# Designing a nanobody against a beta-helix repeat protein

Our target is a right-handed parallel beta-helix repeat-containing protein from Eubacteriales, or possibly one domain of it: FWAENCTFTRWKTGVLGYGDVWVNVIGCRFAENGTGFHFNSSGSYVTHSLFNDNTFVENDTAVLLEEVPSDEPLNFQGCRFTDNGVDIDNRCGQPVEISQAIFE

Our starting binder is this nanobody: QVQLAESGGGLVQPGGSLRLSCSASGGTSRIYSTGWYRQAPGKQRELVASIMFRGVRSTNYADSVKGRFTISRDNVEKRVYLEMNNLKPEDTAVYYCNAKTRREDYWGQGTQVTVSS

Co-folded model of the target and the binder:
């Protein structure tokens, strides 16, 4: 799955990453969703997913990590979270890198 | 300006359960954490439980309540709950809802919880 410069608005779930899907999401906007992005991938050998430069605005939950099949921390570099109910809900213990993300 | 209102307090026997509720209104978009504090007569106000919902969501509990109390939040209705199970006499206190912003903390008026055998 590859999304770049897309907008997802007013969905129950903007994007669901399910199964063994490799996910790259870059420069996307998630606005007014129940869940912006839902990571629920049980994939076996996806080595990394790009998730940089996304904007999450007024979602009930911006990012939900239920299952992330990666040896690498998920990096939110350049992401901006504004007025979400919950910014990141990490239910799986996957390491995340948030030092270069903005939370408002 | 944030306004907080607590409910659900009361008198209960040891081993009993209560559910506290806190509603928030006003400029709630700047709140990054909500939680519950309590104050017994003659004691300092202490943290009971809190939720951070900016950044990576997390919860925090005082050691004295871990495993017995559960904090949760309804993001749509902007309500915070404290489920209190297996209540003990030492849990007797006024319980305050708290909301944290970068500028200041907001407090409710408090609700009395009394655990008496």
């Amino acid at each position: 799955f590859w999304a770049e410069n897309c907008t997802f608005t007013r969905w129950k779930t903007g994007v669901l990453g399910y199964g063994d899907v490799w996910v790259n999401v870059i420069g996307c906007r998630f606005a007014e969703n129940g869940t912006g992005f839902h990571f629920n991938s049980s994939g076996s050998y996806v080595t990394h997913s790009l998730f940089n430069d996304n904007t999450f605005v007024e979602n009930d939950t911006a990012v939900l990590l239920e299952e992330v099949p990666s040896d690498e921390p998920l990096n939110f570099q350049g992401c901006r979270f504004t007025d979400n109910g919950v910014d990141i809900d990490n239910r799986c213990g996957q390491p995340v890198e948030i030092s270069q993300a903005i939370f408002e | 300006q944030v306004q907080l209102a607590e409910s659900g307090g009361g008198l209960v026997q040891p081993g009993g359960s209560l559910r506290l509720s806190c509603s928030a209104s006003g400029g709630t978009s700047r709140i990054y954490s909500t939680g519950w504090y309590r104050q017994a007569p003659g004691k300092q106000r202490e943290l009971v439980a809190s939720i951070m919902f900016r950044g990576v969501r997390s919860t925090n509990y005082a050691d004295s309540v871990k495993g017995r109390f559960t904090i949760s939040r309804d993001n749509v209705e902007k309500r915070v709950y404290l489920e209190m199970n297996n209540l003990k006499p030492e849990d007797t206190a006024v319980y305050y809802c708290n909301a944290k912003t970068r500028r200041e903390d907001y407090w409710g008026q408090g609700t009395q919880v009394t655990v008496s055998s």

Both chains are numbered sequentially, without an antibody numbering scheme. Every structure and outcome here is a model's prediction, and none has been checked by experiment.

The site on the target combines strand residues I88, D89, N90, F103 and E104 with loop residues D60, T61, D83 through D87, V96 and I98. At the outset, the binder's CDR2 lies along it: F53 hydrogen-bonds backbone to backbone with target D87, and G55 and R57 do likewise with target I88. We compare each candidate with the parent sequence, meaning the best design so far.

Candidate 1. The R57S variant is set against the parent sequence, and its predicted binding is inferior. In CDR2, the arginine packs against target V86 and D89. Serine keeps the backbone bond to I88 but loses that packing, which probably accounts for the decline. We keep arginine.

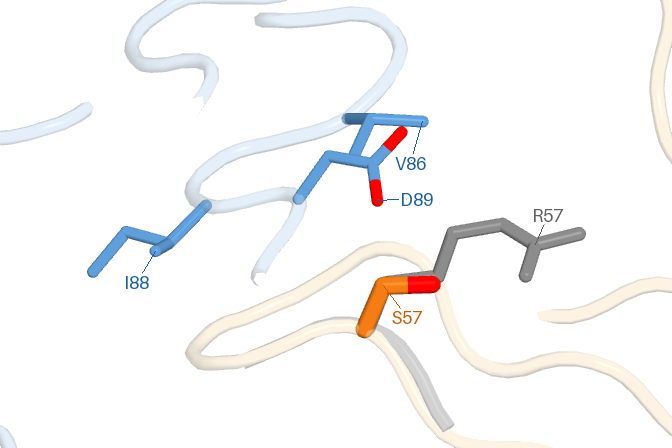
R57S beside target V86, I88 and D89, with the old side chain in gray, the new one in orange and target residues in blue. Throughout, dashed lines are the polar contacts of just the one model drawn; the description keeps to bonds found in a majority of the models.

Candidate 2. Under F53L, predicted binding is essentially unaffected. Leucine preserves the backbone bond to target D87 and gives up the ring's contact with V86, while binder R54 gains a hydrogen bond to the backbone of target G85. Loss and gain may cancel, and the parent sequence stands.

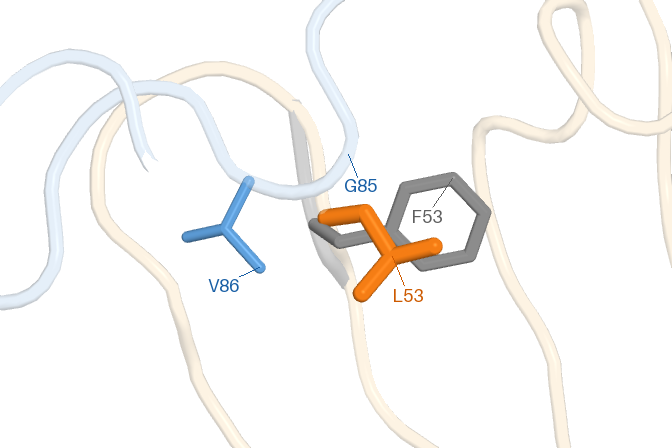
F53L beside target G85 and V86.

Candidate 3. Binding under R54I, V56F and R102T is predicted to be severely impaired. In the parent, R54 forms a salt bridge with target D87 and bonds to the N84 backbone, V56 rests on I88 and I98, and R102 in CDR3 bonds to the F103 backbone. The variant has no reliable placement on the target, so we cannot say which disturbance matters. We discard it.

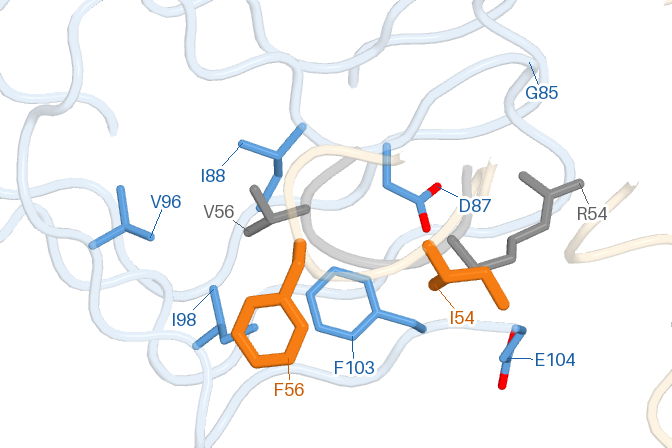
R54I and V56F overlaid on the parent's pose, near target D87, I88, I98 and F103.

Candidate 4. The variant with R54Y, R57I and R102Y is far inferior to the parent sequence in predicted binding. Three contacting arginines disappear, and the model finds no convincing complex. Shedding that much positive charge beside an acidic surface may be costly, though the changes cannot be separated. None is kept.

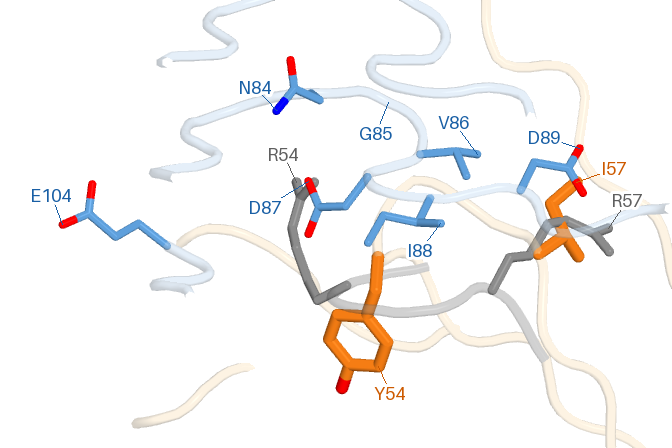
R54Y and R57I overlaid on the parent's pose, near target N84, V86, D87 and D89.

Candidate 5. Under R54M, V56I and R57S, modelled binding is better. M54 abandons the arginine's polar contacts and lies against target F103 and E104, a plausible home for a flexible, nonpolar chain. I56 touches V96 and I98 instead of I88 and I98, and S57 retains only its backbone bond.

Meanwhile, look at CDR1: binder R30 now takes over the salt bridge to target D87 and bonds to the backbones of N84 and E104. This rearrangement may explain how the set succeeds while carrying a change that hurts alone. It becomes our parent sequence.

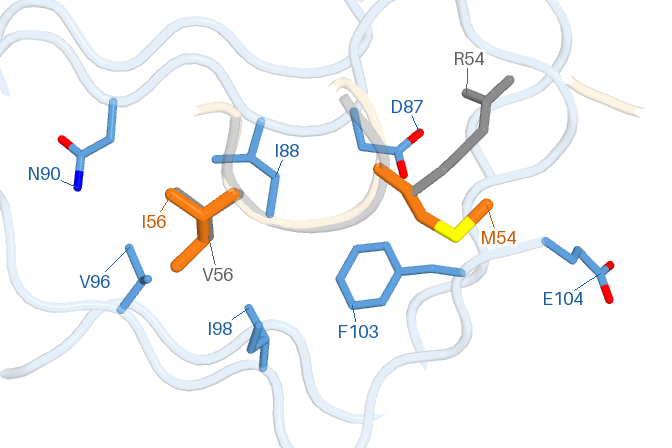
R54M and V56I beside target D87, V96, I98, F103 and E104.

Candidate 6. Binding under G55S is computed to be badly impaired. This CDR2 glycine hydrogen-bonds through its backbone to target D87 and I88, whereas the serine variant cannot be placed with confidence. Perhaps there is no room for a side chain, or the loop needs a backbone shape that glycine adopts most easily. Glycine stays.

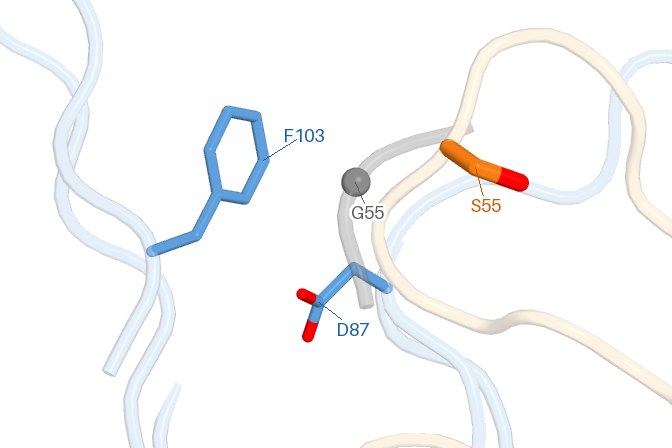
G55S overlaid on the parent's pose, near target D87 and F103.

Candidate 7. We set R30F, F53L and I56V against the parent sequence, and predicted binding is far inferior. No dependable pose emerges. Phenylalanine cannot reproduce R30's salt bridge or side-chain hydrogen bonds, making it the leading suspect, but the binder's packing on target V86, V96 and I98 is also at stake. We drop the set.

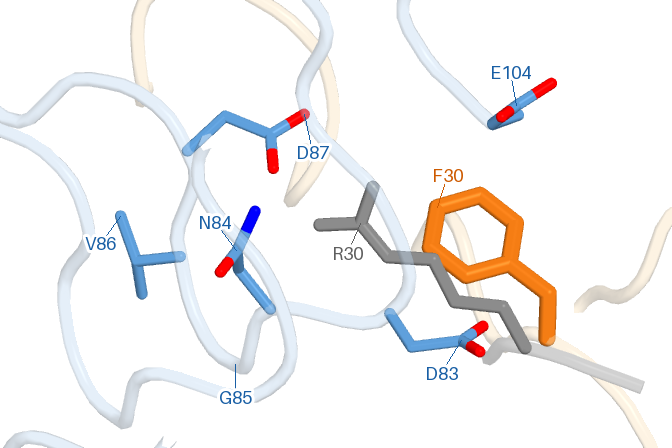
R30F overlaid on the parent's pose, near target D83, N84, D87 and E104.

Candidate 8. Under R30H, S57P and R102T, expected binding is much worse, and the binding geometry is uncertain. Histidine is shorter than arginine and mostly uncharged, while proline lacks the backbone NH that position 57 may use in pairing with target I88. Either could be responsible; binder R102 has no lasting contact to lose in this parent. Nothing carries forward.

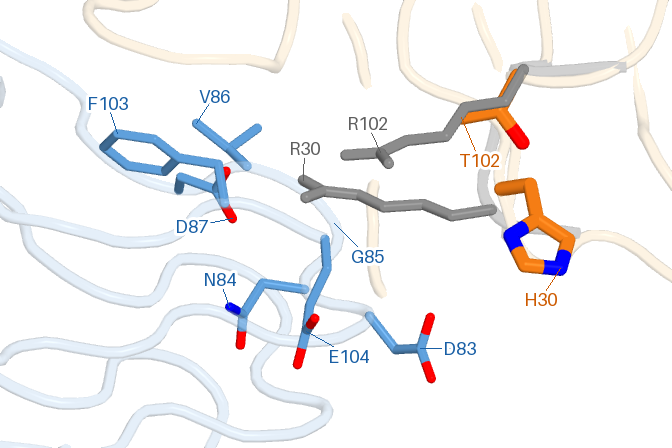
R30H and R102T overlaid on the parent's pose, near target N84, D87, F103 and E104.

Candidate 9. Binding under M54R is predicted to be greatly impaired. Restoring the original residue removes the methionine that packs on target F103 and E104, and leaves no credible pose. So this single change shows that methionine matters in this background, possibly because an arginine competes with binder R30 for target D87. We retain M54.

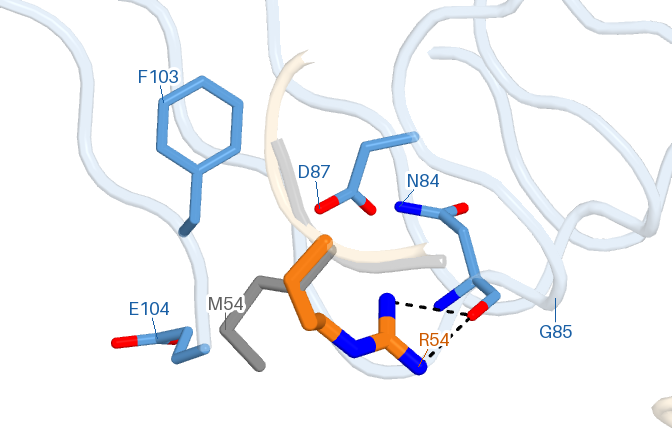
M54R beside target N84, D87, F103 and E104.

Candidate 10. The variant with R30K, G55K and I56F is far inferior in modelled binding, with no trustworthy placement. Lysine at 30 keeps the charge but offers fewer hydrogen bonds. Lysine at 55 replaces a glycine for which even serine is a poor substitute, and phenylalanine may crowd target V96 and I98. Blame remains unassigned, and the parent sequence stands.

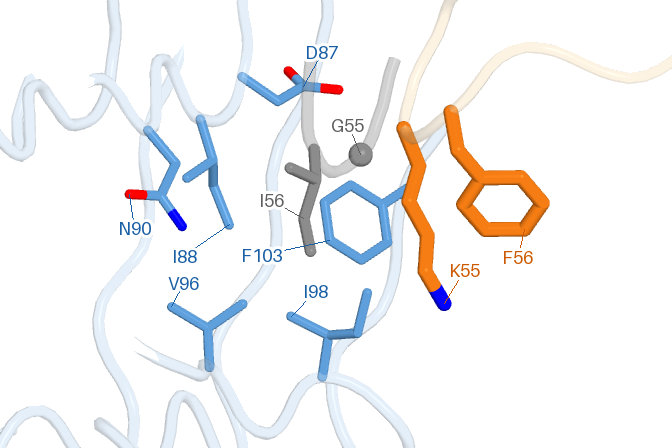
G55K and I56F beside target D87, I88, V96 and I98.

Candidate 11. Under R30E, predicted binding is far worse. The arginine packs on target D83, pairs with D87 and bonds to two backbone groups; with glutamate, the model settles on no clear complex. Losing that network and putting a negative charge among acidic residues is the likely cause. Arginine stays.

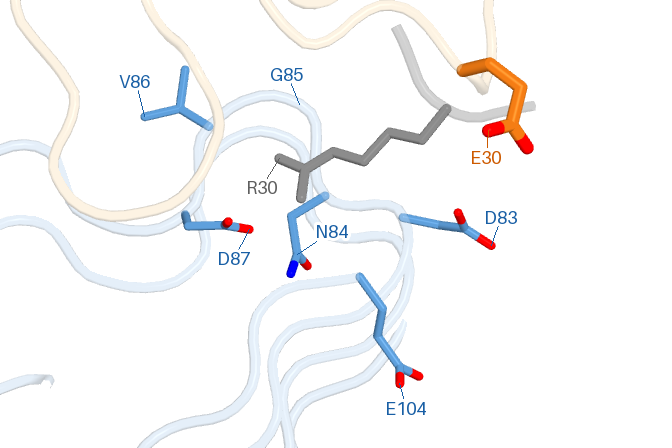
R30E beside target D83, N84, D87 and E104.

Candidate 12. Binding under S57N is expected to be sharply impaired, and the pose becomes unreliable. Serine's only contact is its backbone bond to target I88, which asparagine could in principle make too. The starting design accommodates arginine here, so size alone is no answer, and the contacts leave this unexplained. We keep serine.

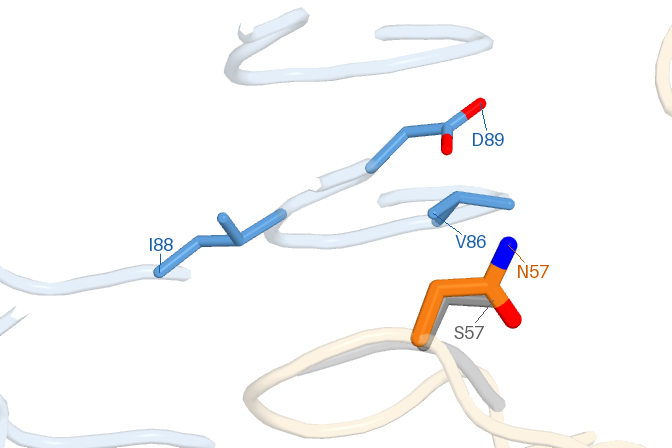
S57N beside target V86, I88 and D89.

Candidate 13. F53L is set against the present parent sequence, and its predicted binding is superior. As before, leucine keeps the backbone bond to target D87 and loses the packing on V86. No new contact explains the gain, but notice that a change neutral in one background helps in another. We adopt L53.

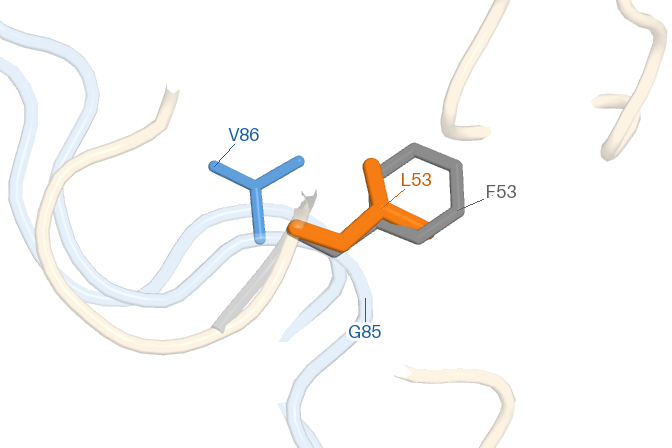
F53L beside target G85 and V86.

Candidate 14. Under I56V, computed binding is about the same. Valine rests on target I88 and I98, and isoleucine on V96 and I98, so either branched, nonpolar side chain seems to suit this patch. The parent keeps isoleucine. This variant also differs from candidate 7 only in having R30, which pins that earlier loss on R30F.

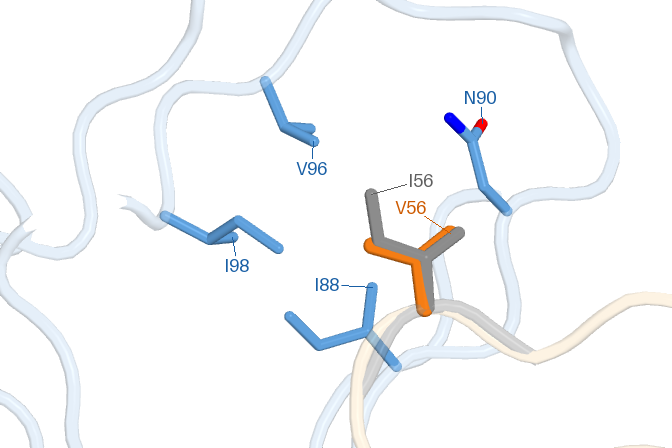
I56V beside target I88, V96 and I98.

Candidate 15. Binding under L53H is predicted to be heavily impaired. Leucine contributes a backbone bond to target D87, and histidine yields no secure pose. Because both leucine and phenylalanine are tolerated, polarity is a likelier problem than the ring itself. Leucine remains.

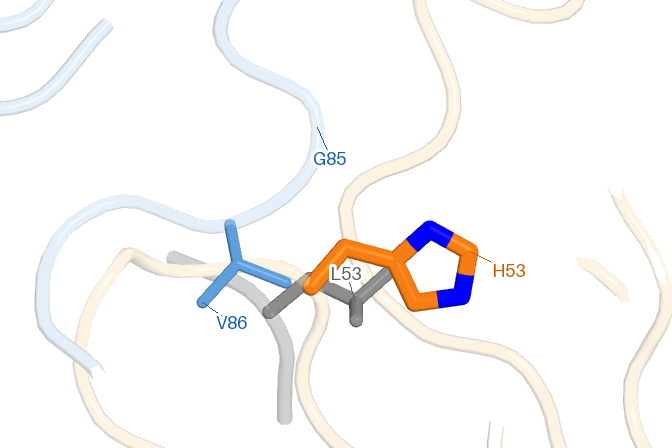
L53H overlaid on the parent's pose, near target G85 and V86.

Candidate 16. The variant with T34M, I56F and S57P is far inferior in expected binding, and its placement is unresolved. T34 in CDR1 has no persistent target contact. The other two changes could crowd target V96 and I98 and disrupt the backbone pairing with I88, though neither is tested alone. We discard all three.

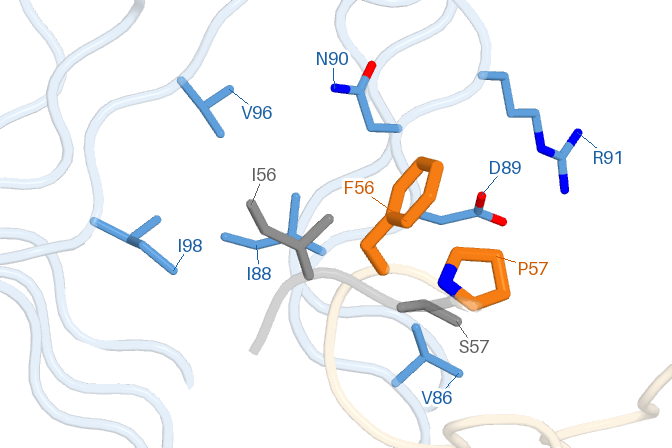
I56F and S57P overlaid on the parent's pose, near target I88, V96 and I98.

Candidate 17. Under R30T, G55D and S57R, modelled binding is much worse, with no convincing complex. Threonine is short and uncharged, a poor stand-in for R30's contacts with target D83, N84, D87 and E104. Aspartate at 55 would bring negative charge next to D87. With both present, we cannot judge the restored R57, and the parent sequence is unchanged.

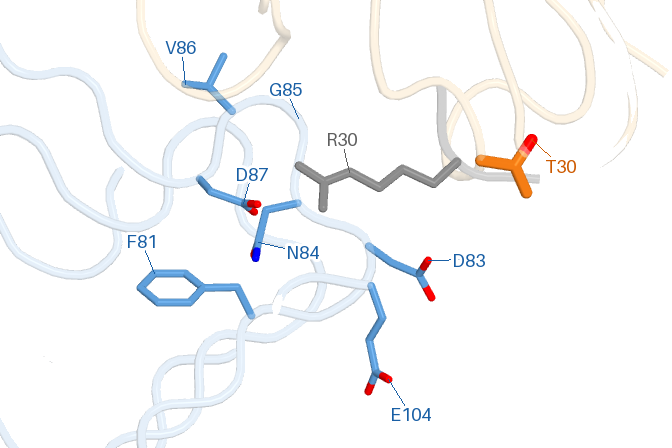
R30T overlaid on the parent's pose, near target D83, N84, D87 and E104.

Candidate 18. Binding under I31V, I56V and R102K is predicted to be improved. Position 31 in CDR1 has no steady target contact before or after. V56 trades target V96 for I88 while keeping I98, and K102 loses the arginine's faint brush with F103 and E104. Since I56V alone is neutral, the gain presumably involves the other changes or the combination, but the contacts do not show how. We keep all three.

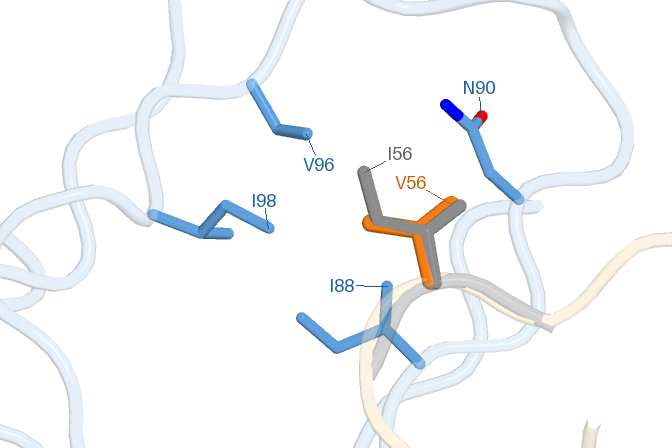
I56V beside target I88, V96 and I98.

Candidate 18 is our best design overall: QVQLAESGGGLVQPGGSLRLSCSASGGTSRVYSTGWYRQAPGKQRELVASIMLMGVSSTNYADSVKGRFTISRDNVEKRVYLEMNNLKPEDTAVYYCNAKTKREDYWGQGTQVTVSS

It differs from the start by I31V, F53L, R54M, R57S and R102K, with position 56 back at valine. Its predicted binding is far better than the start's, and its interface is modelled with confidence. Framework residue N75 also contributes, hydrogen-bonding to target T61 and packing on V86.

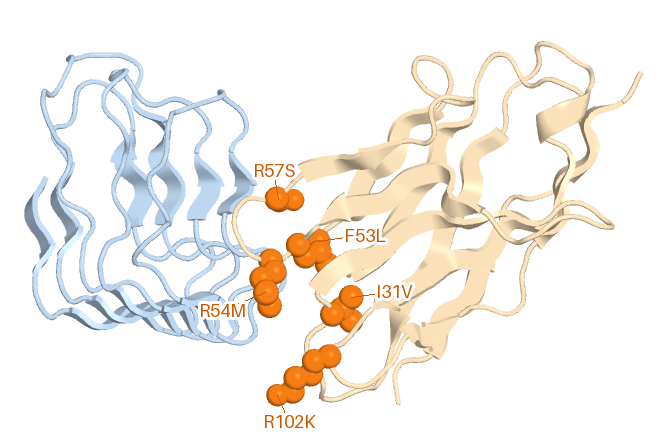
The whole final complex, with the target in pale blue, the binder in pale orange and side chains that differ from the start as orange spheres.

So what does this target want? The predictions favor a CDR2 whose backbone pairs with target D87 and I88 through binder positions 53, 55 and 57. They favor glycine at 55 and a nonpolar residue at 53, preferably leucine. Serine serves at 57 in the final setting, although it is worse than arginine in the starting one. Around that backbone, they favor arginine at 30 to engage target D87 and the N84 and E104 backbones, methionine at 54 against F103 and E104, and valine or isoleucine at 56 against I98.

They argue against glutamate or phenylalanine at 30, histidine at 53, serine at 55, asparagine at 57, and a return to arginine at 54 in the rearranged interface. Phenylalanine at 56 and proline at 57 also look unpromising, though we see them only alongside other changes.